Scientist: The target is the L10-interacting MYB domain-containing protein-like from Cornus florida.

Target sequence: MASQIADVEESALWSTQLERCFVDIMVEEVNKGNMPSGIFTSKCWKKIAEEFKNKTNHAYNVKQLKAKFNRLRTKHCEFSTLLNETTGFGWDAETNTVTADEETWQTYLRAHPNAKCFRKKGCENYKILGVLFNMSTATGQLHYASTQDPPNIDKE

Starting minibinder: SSIDELEDRLYDLIENARYLIDVIIIFITDDDDDDEDELFRLISKLEKTIYEIIIVIEEIIRKRRQQ

Modelled complex:
Amino acid sequence: MASQIADVEESALWSTQLERCFVDIMVEEVNKGNMPSGIFTSKCWKKIAEEFKNKTNHAYNVKQLKAKFNRLRTKHCEFSTLLNETTGFGWDAETNTVTADEETWQTYLRAHPNAKCFRKKGCENYKILGVLFNMSTATGQLHYASTQDPPNIDKE
Amino acid sequence: SSIDELEDRLYDLIENARYLIDVIIIFITDDDDDDEDELFRLISKLEKTIYEIIIVIEEIIRKRRQQ
């Protein structure tokens, strides 16, 4: 019988489209105030999972979503470290391209081997992920009013 | 596949493996005691991913030696 379903799902456990949808759903919850201490409650995770299934027709369970959230946080942190704590790297946000000479890369990769993937392309969705993961999240600030804030207020 | 294509595939496979490890860790550390079959399916998927990583690394090495 037809076993036609072999689309490319295996090589795309988290396709670019699925990742962006997940990030957008989480950012909406942040904008509603549902991530006050940098984590989502179990109730919120269930809501995120329902919305993700409705929008993508992929029924990833909460454990899978939490794992992806952790992976996104790690990549955002690794790329932030590359951009903010090391001189010699340039980033073109429009093309998501990182530039540096070879000596800079070799020195950095000795201490941060996981960053090698950034030689080809920067962190996907980096600016949007900042809404979730920026510790100076005092973008929400202490009173949620003020700004002192250095982060991107015009972040998507 | 060119070496660049193999390296792109390698990075994707490594990311998949890291994701699977995180799912397994969450599965083990949650107080959910009922789905041993799901845990073994996750471990099997991770094992297959690791084998594919090994194959891709060997092919990259082979192509580099051939120039």

Colleague: All structures and binding outcomes here are computed predictions, untested by experiment.

Scientist: If the binder's isoleucine 26 changes to valine, does binding get stronger?

Colleague: No, predicted binding is far weaker. Ile26, on the binder's first helix, rests against target Lys63, Lys66 and Ala67, and the mutant has no reliable placement. Valine is a carbon smaller and may cover that patch too poorly. The starting sequence remains the working design, which only an improvement replaces.

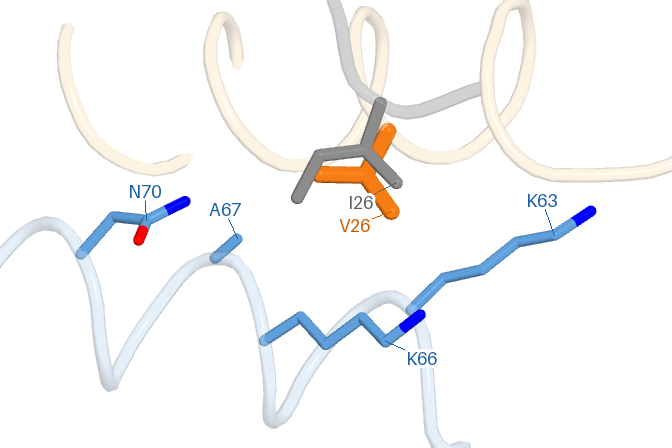
Isoleucine 26 to valine, with the old side chain gray, the new one orange, and target Lys63, Lys66, Ala67 and Asn70 blue. Only one of the repeated predictions is pictured each time, with dashes for its possible hydrogen bonds; some don't hold up in repeat predictions, and the text doesn't count them.

Scientist: Judge the mutant with tyrosine 11 to phenylalanine, glutamate 15 to arginine and arginine 18 to glutamate. Does binding drop?

Colleague: Yes, it is predicted to drop. The binder shifts, and its Phe11 keeps target Cys117 but loses Lys116. Position 15 gives up a salt bridge to target Arg71. Glu18 forms one, replacing an arginine that sat near that like charge and hydrogen-bonded to target Asn114. Binder Asp22 and Asp33 also gain bridges to target Arg71 and Lys63, respectively, apparently without making up the loss.

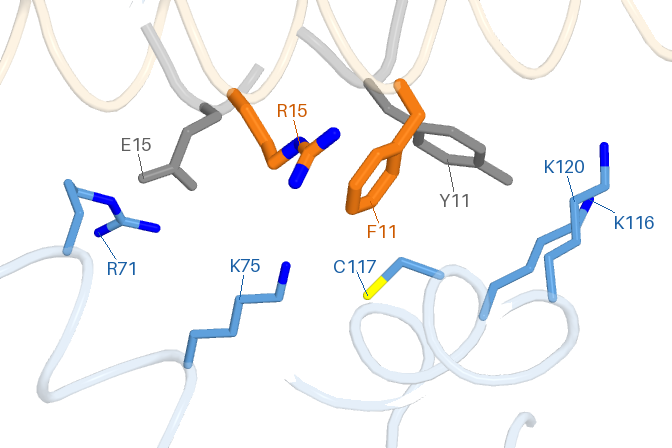
Tyrosine 11 to phenylalanine and glutamate 15 to arginine, with target Arg71, Lys116 and Cys117.

Scientist: Does combining glutamate 15 to serine, arginine 18 to threonine and tyrosine 19 to leucine strengthen binding?

Colleague: No, modelled binding gets much weaker. The original residues engage target Arg71 and Asn114 and, through binder Tyr19, Trp14, Gln64, Ala67 and Lys68. The smaller replacements give no dependable complex, and no single change can take the blame.

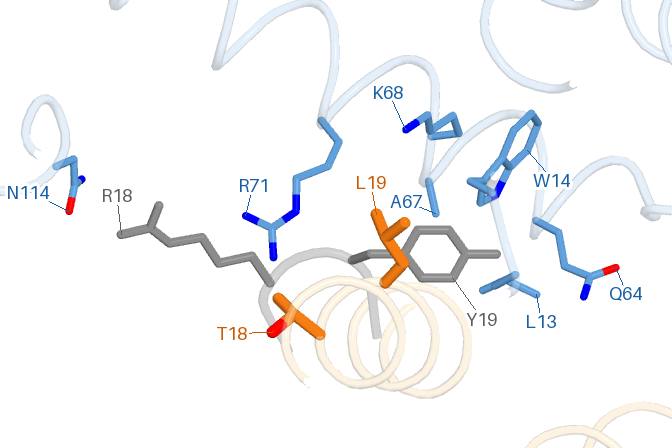
Tyrosine 19 to leucine and arginine 18 to threonine, with target Trp14, Lys68, Arg71 and Asn114.

Scientist: With just glutamate 15 to leucine, would binding get stronger?

Colleague: No, it is expected to weaken sharply. Leucine cannot replace the salt bridge to target Arg71, and the binder finds no convincing position. That suggests the charge pair helps anchor it.

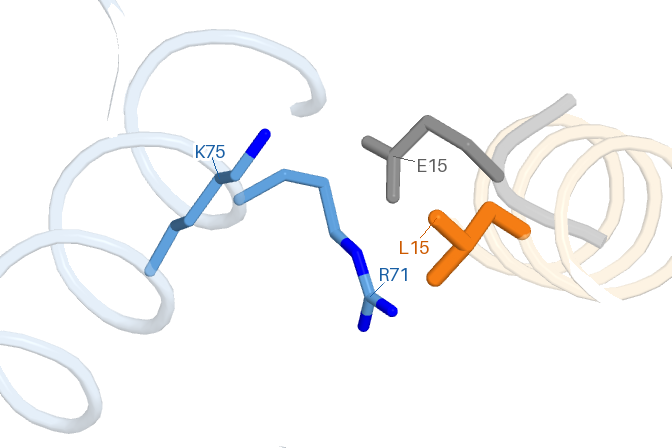
Glutamate 15 to leucine, with target Arg71 and Lys75.

Scientist: Consider valine 23 to serine. Does binding drop?

Colleague: Yes, the predicted drop is large. Binder Val23 lies against target Gln64 and Ala67, whereas the mutant's placement is uncertain. Burying a hydroxyl without a good partner is costly, which may be the trouble here.

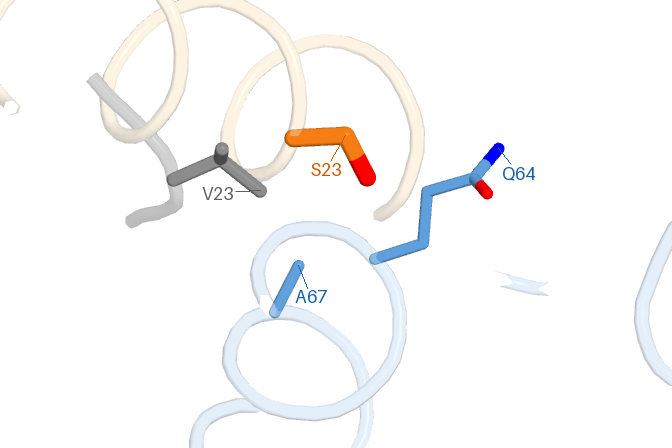
Valine 23 to serine, with target Gln64 and Ala67.

Scientist: Does valine 23 to alanine strengthen binding?

Colleague: No, computed binding stays about the same, so valine stays. Ala23 only grazes target Ala67, but binder Asn16 gains a hydrogen bond to the target's Ser11 backbone, Glu38 gains one to target Gln64, and Tyr19 reaches target Leu13. These may compensate. Alanine's tolerance also suggests that serine's problem is polarity more than size.

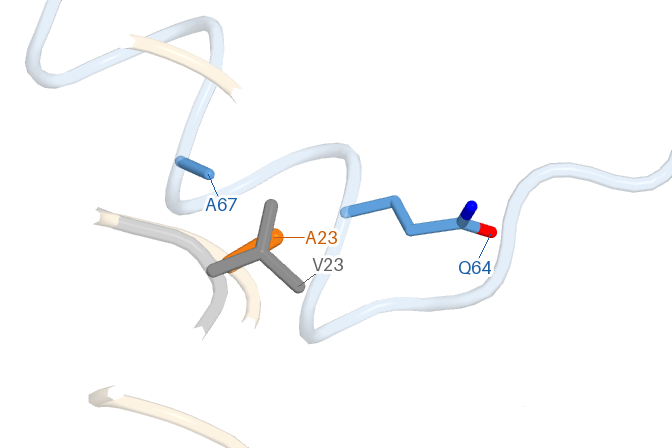
Valine 23 to alanine, with target Gln64 and Ala67.

Scientist: If the binder carried glutamate 15 to arginine, valine 23 to alanine and aspartate 30 to valine, would it bind more strongly?

Colleague: No, it is predicted to bind far more weakly. The old residues meet target Arg71, Gln64, Ala67 and Lys63, and no trustworthy arrangement emerges without them. Alanine is tolerated alone, so suspicion falls on the other changes or the combination.

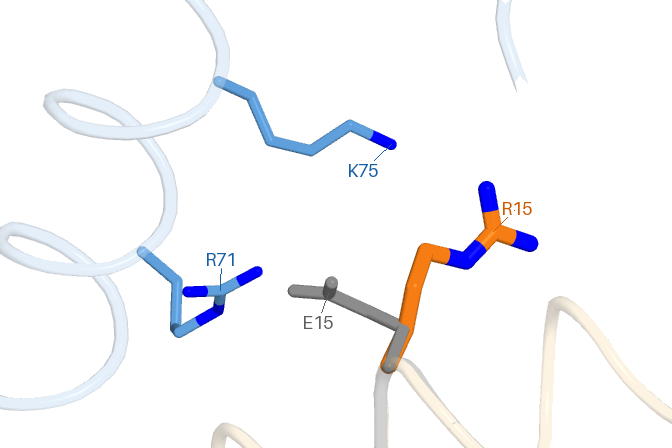
Glutamate 15 to arginine, with the mutant laid onto the earlier design's pose beside target Arg71 and Lys75.

Scientist: Take glutamate 15 to arginine by itself. Does binding drop?

Colleague: Yes, modelled binding drops steeply. Target Arg71 is offered a positive charge in place of its acidic partner, and no clear binding mode remains. Repulsion is plausible. The earlier mutant containing both Arg15 and Glu18 suffers less, perhaps because Arg71 finds other acids there.

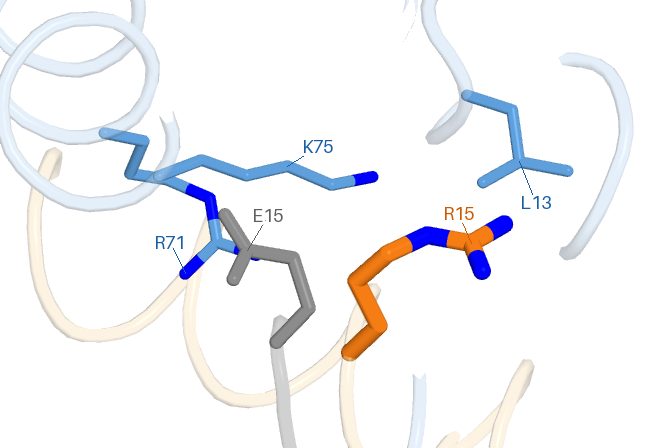
Glutamate 15 to arginine, with target Leu13, Arg71 and Lys75.

Scientist: Does aspartate 32 to serine strengthen binding?

Colleague: No, predicted binding gets weaker. Asp32, in the binder's loop, forms a salt bridge with target Lys63, while serine makes no lasting contact. Binder Tyr19 picks up target Leu13, but the lost charge pair seems to matter more.

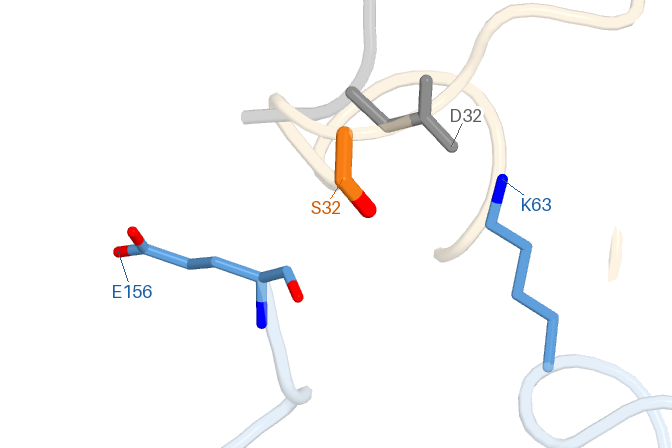
Aspartate 32 to serine, with target Lys63 and Glu156.

Scientist: With arginine 18 to tyrosine, isoleucine 26 to leucine and phenylalanine 27 to tyrosine, would binding get stronger?

Colleague: Yes, it is predicted to strengthen, and this becomes the working design. Tyr18 loses the hydrogen bond to target Asn114 but lies against Arg71 without a like charge. Leu26 keeps only target Lys63. Where Phe27 brushed that lysine, Tyr27 rests on it and hydrogen-bonds to target Asn61. Binder Asp4 adds a backbone hydrogen bond with target Lys120, and Ile55 meets target Met1. Less repulsion and the new hydrogen bonds may help, but the changes' contributions cannot be separated.

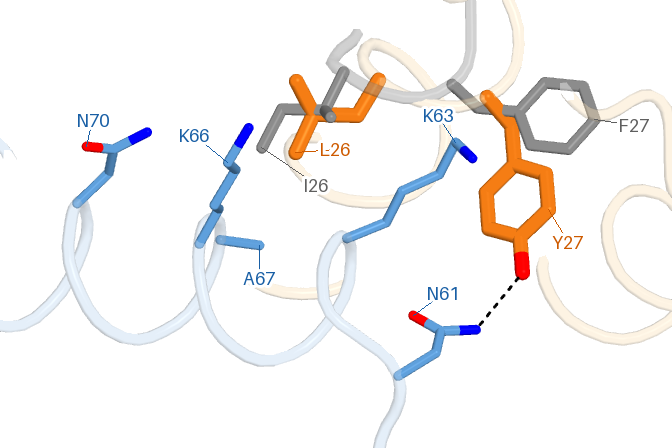
Isoleucine 26 to leucine and phenylalanine 27 to tyrosine, with target Asn61, Lys63, Lys66 and Ala67.

Scientist: Judge arginine 9 to glutamine, tyrosine 19 to phenylalanine and aspartate 30 to leucine on that design. Does binding drop?

Colleague: Yes, computed binding falls heavily, with no credible placement. Binder Arg9 has no stable target contact, but Tyr19 hydrogen-bonds to target Trp14 and Asp30 pairs with target Lys63. Losing the hydroxyl, the charge or both could explain it.

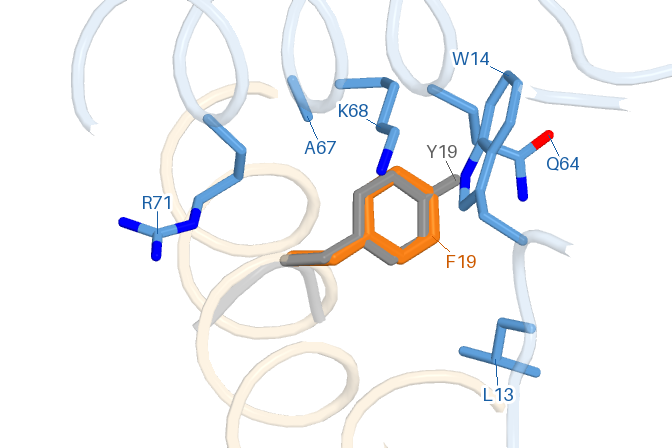
Tyrosine 19 to phenylalanine, with target Trp14, Gln64, Ala67 and Lys68.

Scientist: Does tyrosine 19 to aspartate strengthen binding?

Colleague: No, expected binding is far weaker. Asp19 still touches target Trp14 and forms a salt bridge with Lys68, but loses the Trp14 hydrogen bond and the contacts with Gln64 and Ala67. Packing around target Leu13 rearranges, and binder Asp4 releases target Lys120. A charge pair seems a poor substitute for the broad ring.

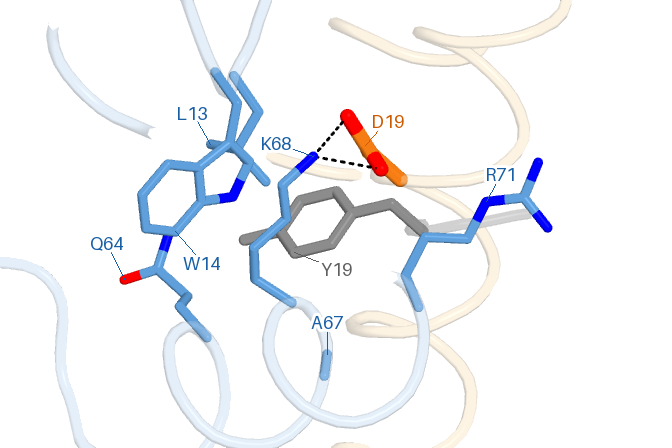
Tyrosine 19 to aspartate, with target Leu13, Trp14 and Lys68.

Scientist: If the binder carried glutamate 15 to tyrosine, tyrosine 18 to valine and tyrosine 27 to lysine, would binding improve?

Colleague: No, it is predicted to weaken greatly, leaving the complex ill defined. The mutant removes an acid and a ring beside target Arg71, and swaps the tyrosine at target Asn61 and Lys63 for a positive charge. Any of these could hurt on so basic a surface.

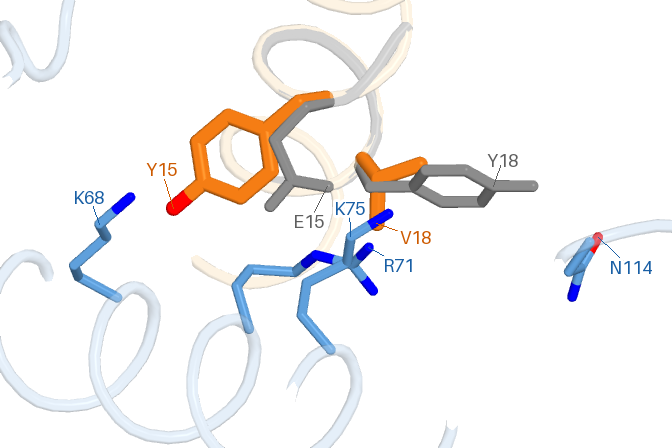
Glutamate 15 to tyrosine and tyrosine 18 to valine, laid onto the earlier design's pose beside target Arg71, Lys75 and Asn114.

Scientist: Consider tyrosine 19 to asparagine. Does binding drop?

Colleague: Yes, the modelled drop is severe, and the binder cannot be placed reliably. Asparagine can form hydrogen bonds, but is probably too small to span target Trp14, Gln64, Ala67 and Lys68 as tyrosine does.

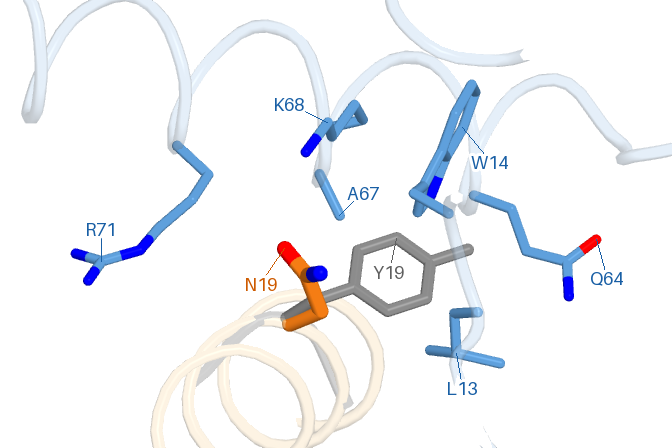
Tyrosine 19 to asparagine, with target Trp14, Gln64, Ala67 and Lys68.

Scientist: Do glutamate 7 to methionine, aspartate 22 to tyrosine and glutamate 52 to arginine together strengthen binding?

Colleague: No, predicted binding gets much weaker. Position 7 loses its salt bridge to target Lys120, as does binder Asp4. Binder Tyr11 also leaves that lysine, and Ile55 leaves target Met1. Tyr22 keeps target Ala67 and adds Arg71, while position 52, previously unengaged, skims target Val8. Removing three acids probably reduces attraction to this positive site, though each one's share is unknown.

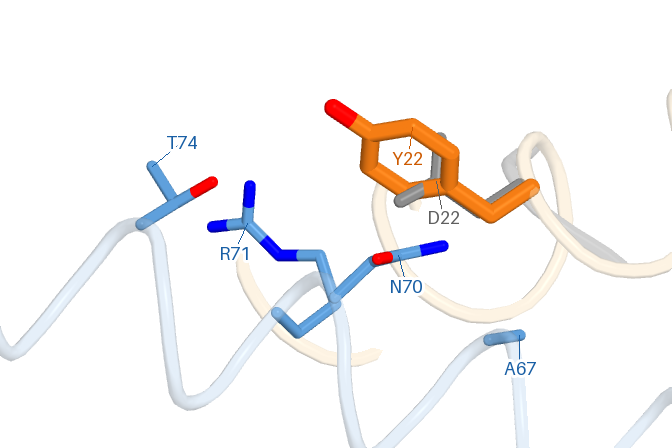
Aspartate 22 to tyrosine, with target Ala67, Asn70, Arg71 and Thr74.

Scientist: With valine 23 to leucine, would binding get stronger?

Colleague: Yes, computed binding strengthens, and Leu23 joins the working design. It keeps target Gln64 and Ala67 and extends to Lys63. Binder Leu26 gains target Lys66, although Ile55 loses target Met1. The longer nonpolar side chain seems to fill this space better.

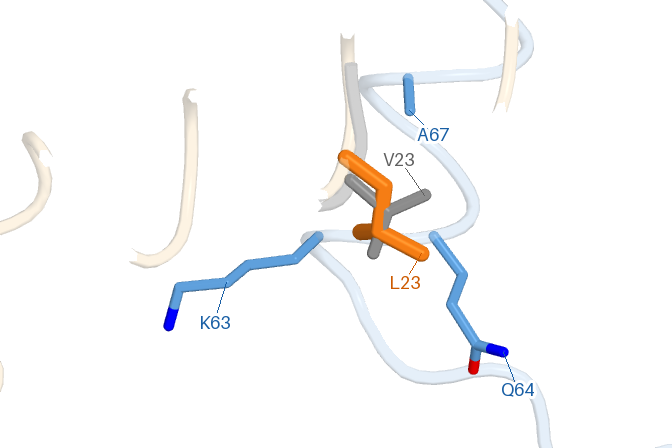
Valine 23 to leucine, with target Lys63, Gln64 and Ala67.

Scientist: Judge aspartate 8 to threonine. Does binding drop?

Colleague: No, it is predicted to climb, so the working design takes Thr8. Asp8 forms a salt bridge with target Lys120, which threonine hardly reaches, so the contacts don't explain the gain. With binder Asp4 and Glu7 nearby, another acid may be dispensable.

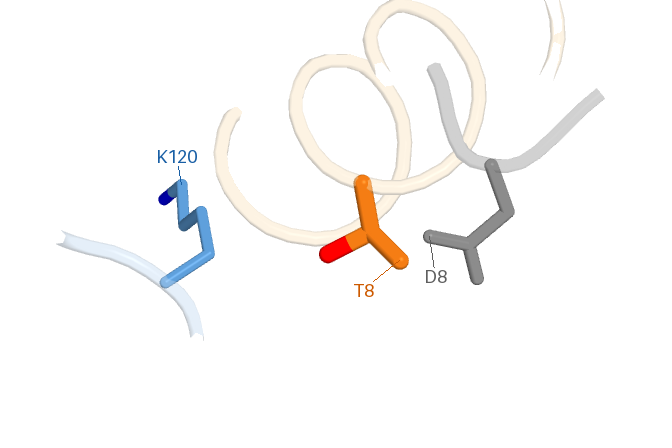
Aspartate 8 to threonine, with target Lys120.

Scientist: Does glutamate 15 to aspartate strengthen binding?

Colleague: No, modelled binding weakens, and glutamate stays. Asp15 preserves the salt bridge to target Arg71 but loses contact with Lys75, while binder Leu20 and Lys45 come off target Leu13. Reach appears to matter as well as charge.

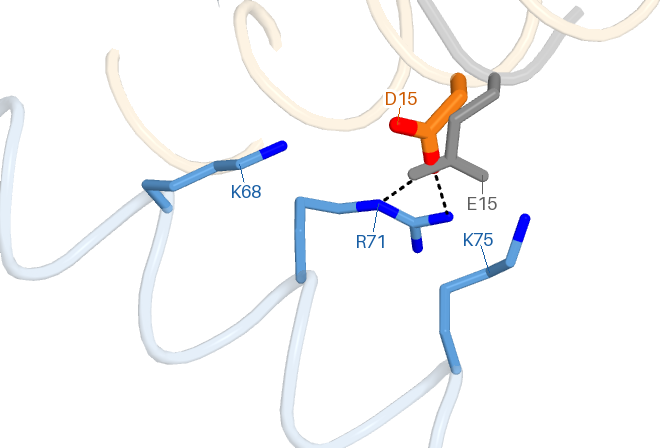
Glutamate 15 to aspartate, with target Lys68, Arg71 and Lys75.

Scientist: Which design is best overall?

Colleague: The one carrying Thr8, Tyr18, Leu23, Leu26 and Tyr27. Its predicted binding is far better than the start's, and its interface is modelled with confidence.

Its sequence is: SSIDELETRLYDLIENAYYLIDLIILYITDDDDDDEDELFRLISKLEKTIYEIIIVIEEIIRKRRQQ

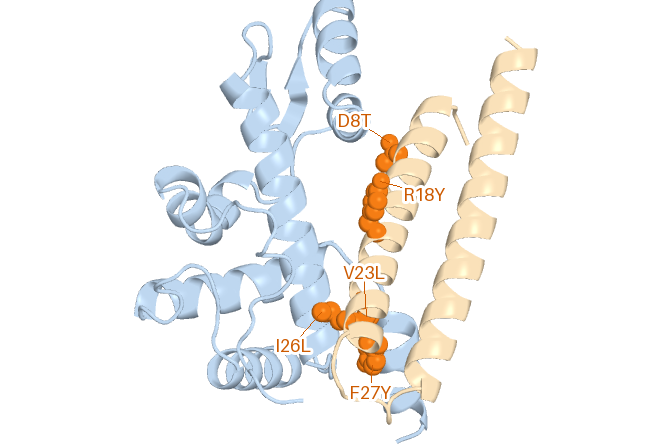
The whole final complex, with the target pale blue, the binder pale orange and side chains that differ from the start as orange spheres.

Scientist: What does this target want from a binder?

Colleague: The predictions favor a helix with aromatic and nonpolar side chains at the interface and acids facing the target's positive charges. Binder Asp4 and Glu7 pair with target Lys120, Glu15 with target Arg71, and the loop's Asp30 and Asp32 with target Lys63.

Between them, the predictions favor Tyr19 against target Leu13, Trp14, Ala67 and Lys68, and leucine at 23 against target Lys63, Gln64 and Ala67. Binder Tyr11 covers target Lys116, Cys117 and Lys120. Binder Tyr18, Leu26 and Tyr27 are supported as a group, supplying an uncharged ring at target Arg71, packing around Lys63 and a hydrogen bond to Asn61.

They argue against shortening, neutralizing or reversing the acid at binder position 15, small polar residues at 19 or 23, valine at 26, and losing the acid at 32. Yet a salt bridge alone does not ensure better predicted binding: tyrosine at 19 and threonine at 8 each outperform an aspartate that makes one.